The target is a cyclase, or one domain of it: MGGVVSHFEITTVLSASPSQVFDACLDVEAHTRSMASSRERAVGGNTRGRLAVGEMVTFQARHFGVTWQLTARITSWNPPHSFVDEQEAGPFQYWRHVHHFEPHGQGDTLMTDVIDFASPLGPLGRLADVTVLNWYMPRLVRSRNAYLAATL

The starting design is an 85-residue minibinder: QPGVRLQDGVRNTLPLSLMRLARAVVKAYRRGGEGAREYAEKLAEKIEDPEELERVEFMIRDMARDPEEAEEVIRIVREAYRRKQ

Predicted complex (target, then binder):
């Protein structure tokens, strides 16, 4: 068997409507602002505005002293309830990120991020990469979501 | 930071080869079903035991657009698995 897929889910309550949160999650500039600590920049594809289904963006960012590039494509959506992005090109062997948006209380949103990924490298790298990435990836998503919660 | 929660930690779900085949069955079903059986047969050949089948079914429910899609794709995979053994 080759690599193994890691799975995690994060829920976030946001003080904005499902439509507002849906649109914000597709906004390329909001994404790069939410990831500023890694110096993320949109460098290819649709680098401004909101992505729609079928569209893609290439992000460049620094993690662990290394510059990474990842091209994400919006592979399906059901506005304002959900959308999916997947890696078109990049370091992961597998990347799939489902975004769900449900009404929560009066005017708020319960956002659920469902993420599946597989690390990029061979046996020793998989063990080290899987361990590090299983710790790191949820922290990265939680940090993005904290930014959204603070700014929406 | 209110309301940002990691649910139940990170877990390993499937070998990558099984995940890719499960994804292929779901995609083929969405396109009208052509090829879904062939991918399901390839997937079934790689499933080693009923516990692994259960994990495949879980991931199909996770990737499906709605419960109807999930159950139809799961039915196709179960049929292929039964025919294997």
């Amino acid at each position: 068997m080759g690599g193994v897929v890691s799975h995690f889910e994060i829920t976030t309550v946001l003080s904005a409507s499902p439509s507002q949160v849906f649109d914000a999650c597709l906004d390329v500039e909001a994404h790069t602002r939410s990831m500023a600590s890694s110096r993320e920049r949109a460098v290819g594809g649709n680098t401004r505005g909101r992505l729609a289904v079928g569209e893609m963006v290439t992000f460049q960012a620094r993690h662990f002293g290394v510059t990474w590039q990842l091209t994400a494509r919006i592979t399906s959506w059901n506005p304002p309830h959900s959308f999916v992005d997947e890696q078109e090109a990049g370091p992961f062997q597998y990347w799939r990120h489902v975004h769900h948006f449900e009404p929560h209380g009066q005017g708020d949103t319960l956002m659920t991020d469902v993420i599946d990924f597989a690390s990029p490298l061979g046996p020793l790298g998989r063990l080290a990469d899987v361990t590090v990435l299983n710790w790191y990836m949820p922290r990265l998503v939680r940090s993005r979501n904290a930014y959204l919660a603070a700014t929406l | 930071q209110p309301g940002v929660r990691l649910q139940d930690g990170v877990r390993n779900t499937l070998p990558l080869s099984l995940m890719r085949l499960a994804r292929a069955v779901v995609k083929a079903y969405r396109r009208g079903g052509e090829g879904a059986r062939e991918y399901a047969e390839k997937l079934a050949e790689k499933i080693e035991d009923p516990e692994e089948l259960e994990r495949v079914e879980f991931m199909i429910r996770d990737m499906a657009r709605d419960p109807e899609e999930a159950e139809e794709v799961i039915r196709i995979v179960r049929e292929a698995y039964r025919r294997k053994q």

All structures and binding changes here are computed predictions, not laboratory measurements.

Following P2M+V4Y+M19K, the binder is predicted to bind less tightly than its parent, the starting design. In the parent, binder Pro2 makes no lasting contact, Val4 rests against target Thr12, Arg142 and Asn145, and binder Met19, in the first helix, lies on target Val5 and Tyr94. The variant cannot be placed reliably on the target. Tyrosine may crowd the valine's site, or lysine may suit a nonpolar patch poorly.

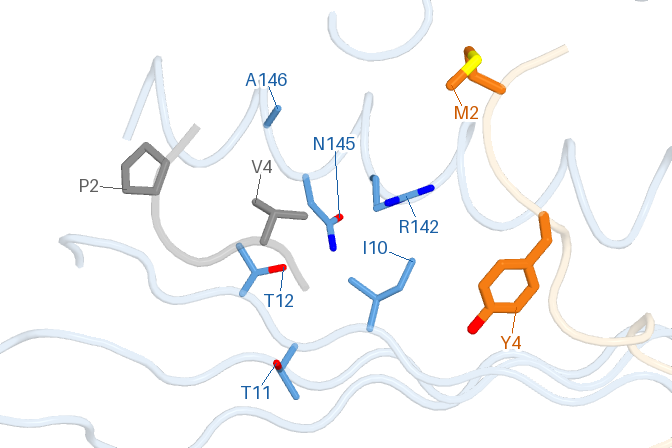
V4Y and P2M overlaid on the parent's pose near target Thr12, Arg142 and Asn145, with old side chains gray, new ones orange and target residues blue. Only one of the repeated predictions is pictured each time, with dashes for its possible hydrogen bonds; the text counts only contacts that most of the models share.

The predicted binding outcome for L6P+N12F+T13P, relative to the parent, is a loss. Binder Leu6 originally meets target Phe8, Ile10 and Pro138, while binder strand residues Asn12 and Thr13 hydrogen-bond to target Ser6 and the Val5 backbone, respectively. No dependable complex emerges. Proline lacks an amide hydrogen and could disrupt strand pairing, while phenylalanine cannot replace asparagine's polar group.

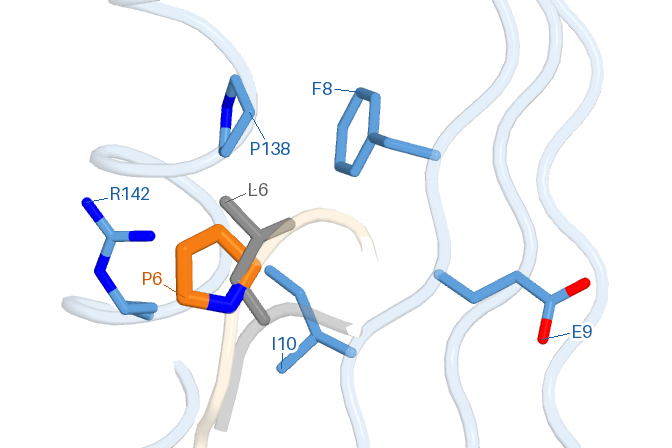
L6P beside target Phe8, Ile10 and Pro138.

Modelling estimates that L14F+M19A+R23K diminishes binding. In the parent, binder Leu14 pairs with the backbone of target Val5, and binder Arg23 forms a salt bridge with target Glu86. The variant's contacts are uncertain. Alanine would remove most of the side chain covering target Val5 and Tyr94, but its effect cannot be separated from the others.

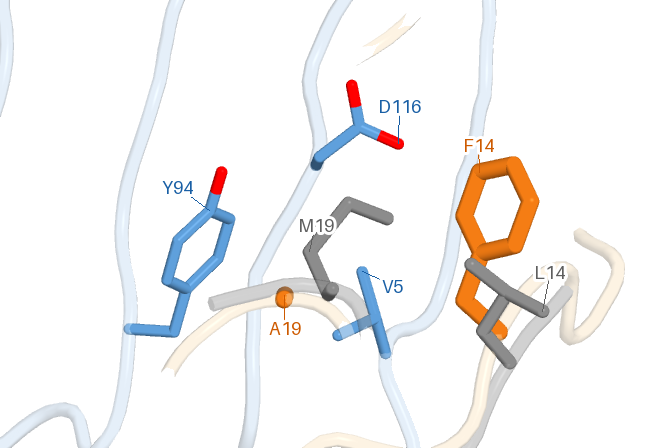
L14F and M19A near target Val5, Tyr94 and Asp116.

For the V10H variant, predicted affinity falls. Binder Val10, in the loop before the strand, sits against target Phe8, Asn134 and Pro138, and histidine leaves the binding mode unresolved. A larger, more polar ring probably fits this mostly hydrophobic surface less well.

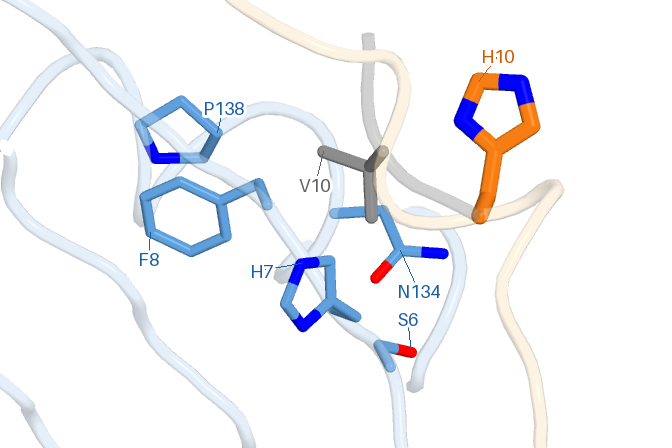
V10H among target Phe8, Asn134 and Pro138.

With R5Y, the binder is expected to bind about as avidly as before. Either residue at this loop position makes the same main-chain hydrogen bond with target Thr11, which may explain why the side chain matters little. The edit is not kept.

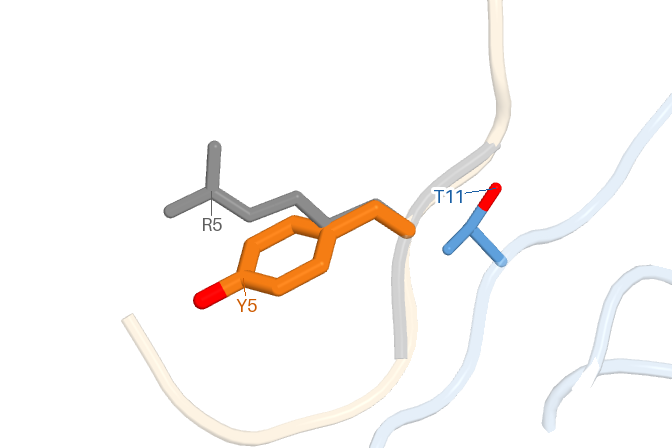
R5Y next to target Thr11.

As for R5V+L16R, the binder ends up binding worse in the prediction. Binder Leu16, early in the first helix, bonds to the backbone of target Gly3 and nestles among target Val5, Gln93, Tyr94 and Ala118. The variant has no trustworthy placement. Since binder position 5 tolerates tyrosine, a charge in leucine's niche is the likelier cause, though it is not tested alone.

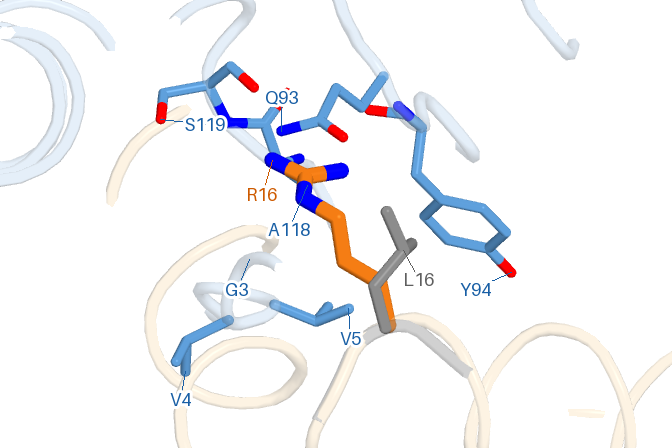
L16R overlaid on the parent's pose near target Gly3, Val5, Gln93 and Tyr94.

Following D62W, the binder is predicted to bind more tightly. Binder Asp62, in the third helix, holds a negative charge close to target Asp116. Tryptophan instead lies against target His7, Val98 and Val114, and its backbone hydrogen-bonds to target Arg96. Relieving repulsion and burying nonpolar surface probably both help. Elsewhere, binder Arg11 gains a salt bridge with target Glu9 and binder Met59 reaches target His7, while binder Gln1 leaves target Ala146. This variant becomes the parent.

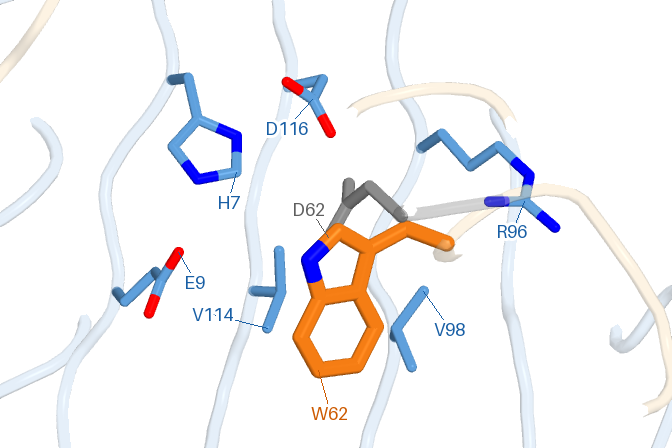
D62W with target His7, Arg96, Val98, Val114 and Asp116.

The computed binding outcome for Q7N+R23Q is a gain. Binder Asn7 keeps glutamine's hydrogen bond to target Thr11 and adds backbone pairing and packing with target Glu9. In the binder's first helix, Gln23 trades the salt bridge with target Glu86 for hydrogen bonds to Glu86 and Tyr94, and removes a positive charge near target Arg96. A neutral polar group plausibly suits these mixed charges, although either edit could be responsible. Both are carried forward.

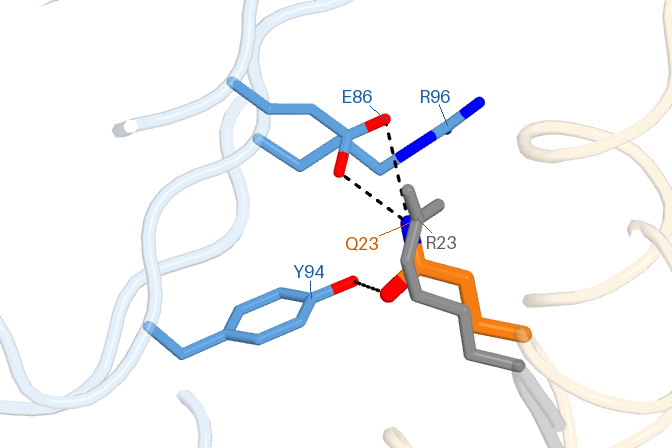
R23Q facing target Glu86, Tyr94 and Arg96.

Modelling estimates that M59R boosts binding. Binder Met59, in the third helix, only leans on target His7. Arginine keeps that contact, hydrogen-bonds to the target Val5 backbone and forms a salt bridge with target Asp116. Binder Val10, Asn12 and Met19 also gain contacts, while Leu6 and Asn7 lose some. Pairing with the aspartate's charge is a likely source of the gain, and the edit joins the parent.

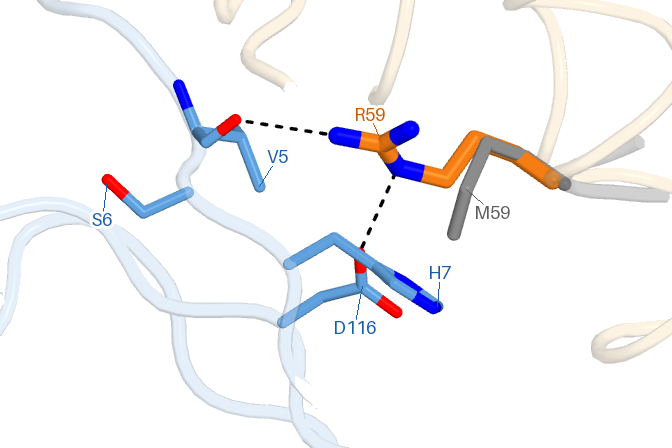
M59R near target Val5, His7 and Asp116.

For the R20Y variant, modelled affinity falls. Tyrosine in the binder's first helix preserves arginine's hydrogen bond to the target Gln93 backbone and adds contact with target Tyr94. However, binder Gln23 loses its hydrogen bond to target Glu86, and binder Asn12 its backbone pairing with target His7. These indirect losses may outweigh the added packing.

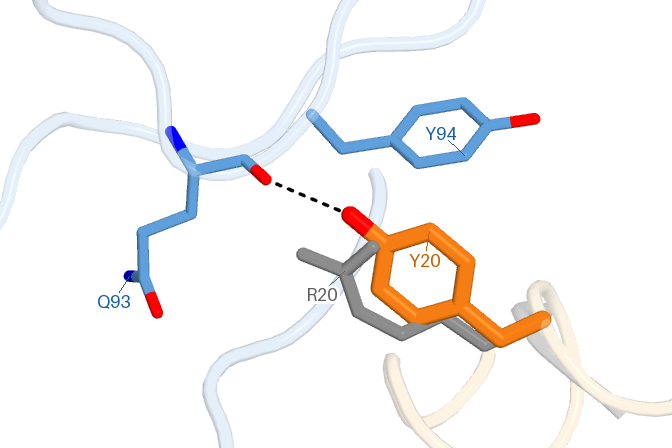
R20Y beside target Gln93 and Tyr94.

With P2Q+L6E+L14R, the binder is expected to bind far less avidly. In the parent, binder Pro2 grazes target Val13 and Ser15, binder Leu6 rests on target Arg142, and binder Leu14 pairs with target Val5. The variant finds no convincing position. Replacing both leucines with charged residues may unsettle the loop and strand, but no single edit can be blamed.

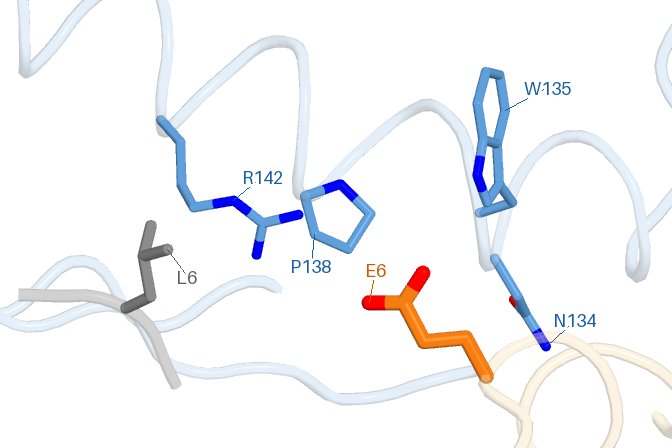
L6E overlaid on the parent's pose near target Pro138 and Arg142.

As for P2V+L16F, the binder ends up with much worse predicted binding, and its contacts cannot be assigned. Binder Pro2 is peripheral, whereas Leu16 fits among target Gly3, Val5, Gln93 and Tyr94. A rigid aromatic ring may be too bulky there, which would mean that hydrophobicity alone is insufficient.

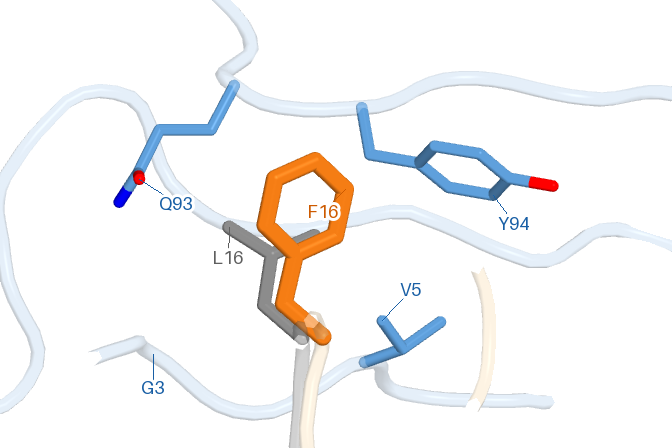
L16F among target Gly3, Val5, Gln93 and Tyr94.

Following V10Y+F58S+R59K, the binder is predicted to bind far less tightly. Binder Val10 sits against target Ser6 and Asn134, whereas tyrosine only brushes target His7 and Asn134. Binder Ser58 gives up phenylalanine's contact with target His7. Binder Lys59 retains the salt bridge with target Asp116 but hydrogen-bonds to target His7 instead of the Val5 backbone. Binder Gly3 and Arg11 also lose their backbone pairing, suggesting a loosening along the extended segment.

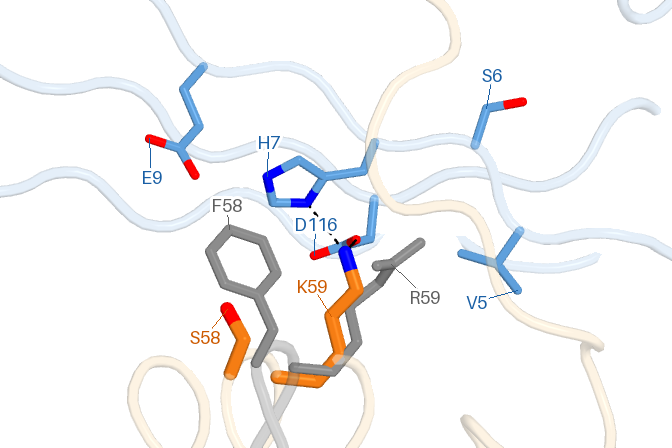
R59K and F58S near target Val5, His7 and Asp116.

The modelled binding outcome for D8E+F58I+R59K is a large loss. Binder position 8 makes no persistent contact with either side chain, Ile58 loses touch with target His7, and binder Lys59 again bonds to target His7 and Asp116. As in the preceding variant, binder Val4 leaves target Asn145 and backbone pairing with target His7 is reduced. The shared lysine, which lacks arginine's broad hydrogen-bonding group, is a suspect, but both variants also replace binder Phe58.

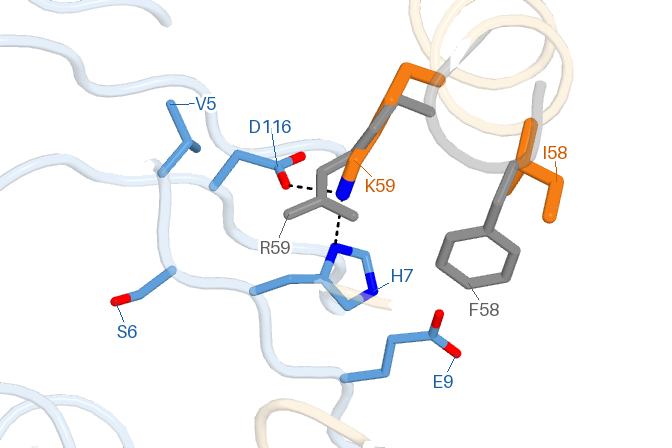
R59K and F58I near target Val5, His7 and Asp116.

Modelling estimates that L16M+M19G sharply diminishes binding. Binder Leu16 and Met19 jointly cover target Val5 and Tyr94 in the parent, and the variant yields no reliable arrangement. Glycine would strip away part of that cover and may weaken the helix, while methionine may not reproduce leucine's branched fit.

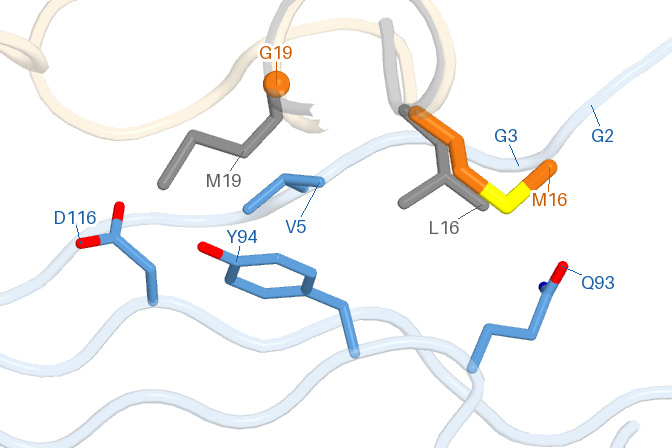
L16M and M19G overlaid on the parent's pose near target Val5, Tyr94 and Asp116.

For the L16R+M19Y+W62R variant, predicted affinity falls steeply, and the bound geometry is unclear. The edits alter both the pair covering target Val5 and Tyr94 and the tryptophan lying on target Val98 and Val114. Bringing charge to both nonpolar patches is a plausible cause.

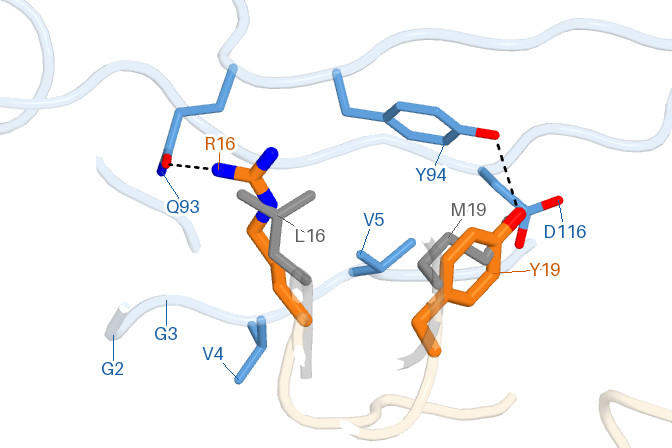
L16R and M19Y near target Gly3, Val5 and Tyr94.

With R11Y+M19E, the binder is expected to bind much less avidly. In the parent, binder Arg11 pairs with and rests on target His7, while binder Met19 touches target Val5, Tyr94 and Asp116. The new contacts are unknown, but glutamate would put a negative charge on nonpolar surface beside an aspartate. The tyrosine may also contribute.

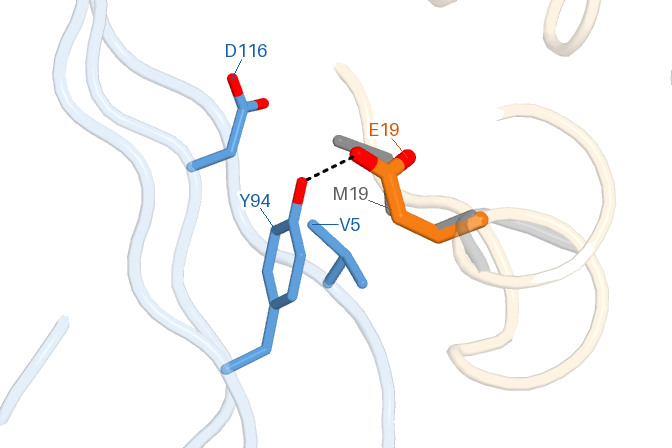
M19E beside target Val5, Tyr94 and Asp116.

As for P2A+L6V+F58S, the binder ends up with better predicted binding. Binder Ala2 skims target Val13 and Ser15 as proline does, while binder positions 6 and 58 lose contact with target Arg142 and His7, respectively. Binder Arg5 gains packing against target Thr11, and binder Arg59 loses its bond to the target Val5 backbone. These contacts do not explain the gain. All three edits are kept, and the tolerance of Ser58 here adds to the suspicion of Lys59.

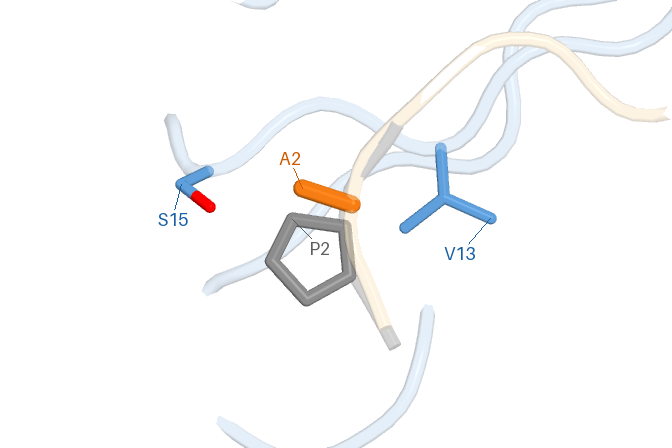
P2A near target Val13 and Ser15.

The best design carries P2A+L6V+Q7N+R23Q+F58S+M59R+D62W and is predicted to bind far better than the start, with a confidently modelled interface: QAGVRVNDGVRNTLPLSLMRLAQAVVKAYRRGGEGAREYAEKLAEKIEDPEELERVESRIRWMARDPEEAEEVIRIVREAYRRKQ

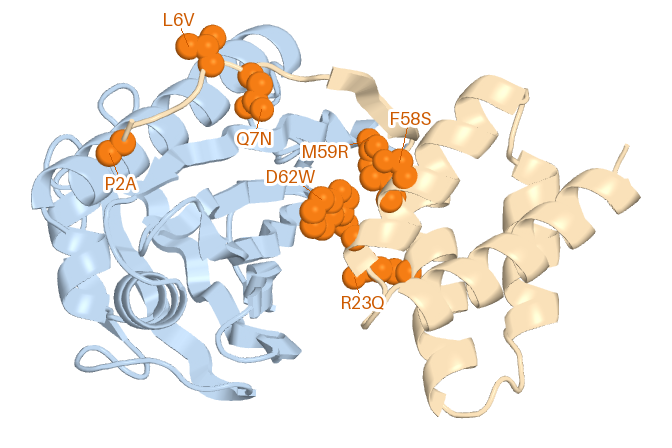
The final complex, with the target pale blue, the binder pale orange and side chains that differ from the start as orange spheres.

The predictions favor a binder whose extended segment pairs backbone to backbone with the target's first strand: binder Gly3 with target Val13, Arg5 with Thr11, Arg11 and Asn12 with His7, and Leu14 with Val5. Compact valines suit binder positions 4 and 10, against the target's helical surface. Binder Leu16 and Met19 supply aliphatic cover for target Val5 and Tyr94, supported by binder Arg20 at the target Gln93 backbone and a neutral, polar binder Gln23 near target Glu86 and Arg96.

The clearest preferences, each isolated by a single edit, are tryptophan at binder position 62, over target Val98 and Val114, and arginine at binder position 59, opposite target Asp116. The predictions disfavor negative charge near that aspartate, histidine at binder position 10 and tyrosine at 20. Combined edits also argue, less directly, against proline in the binder's strand, lysine at 59, charged or aromatic residues at 16, and charged or very small residues at 19.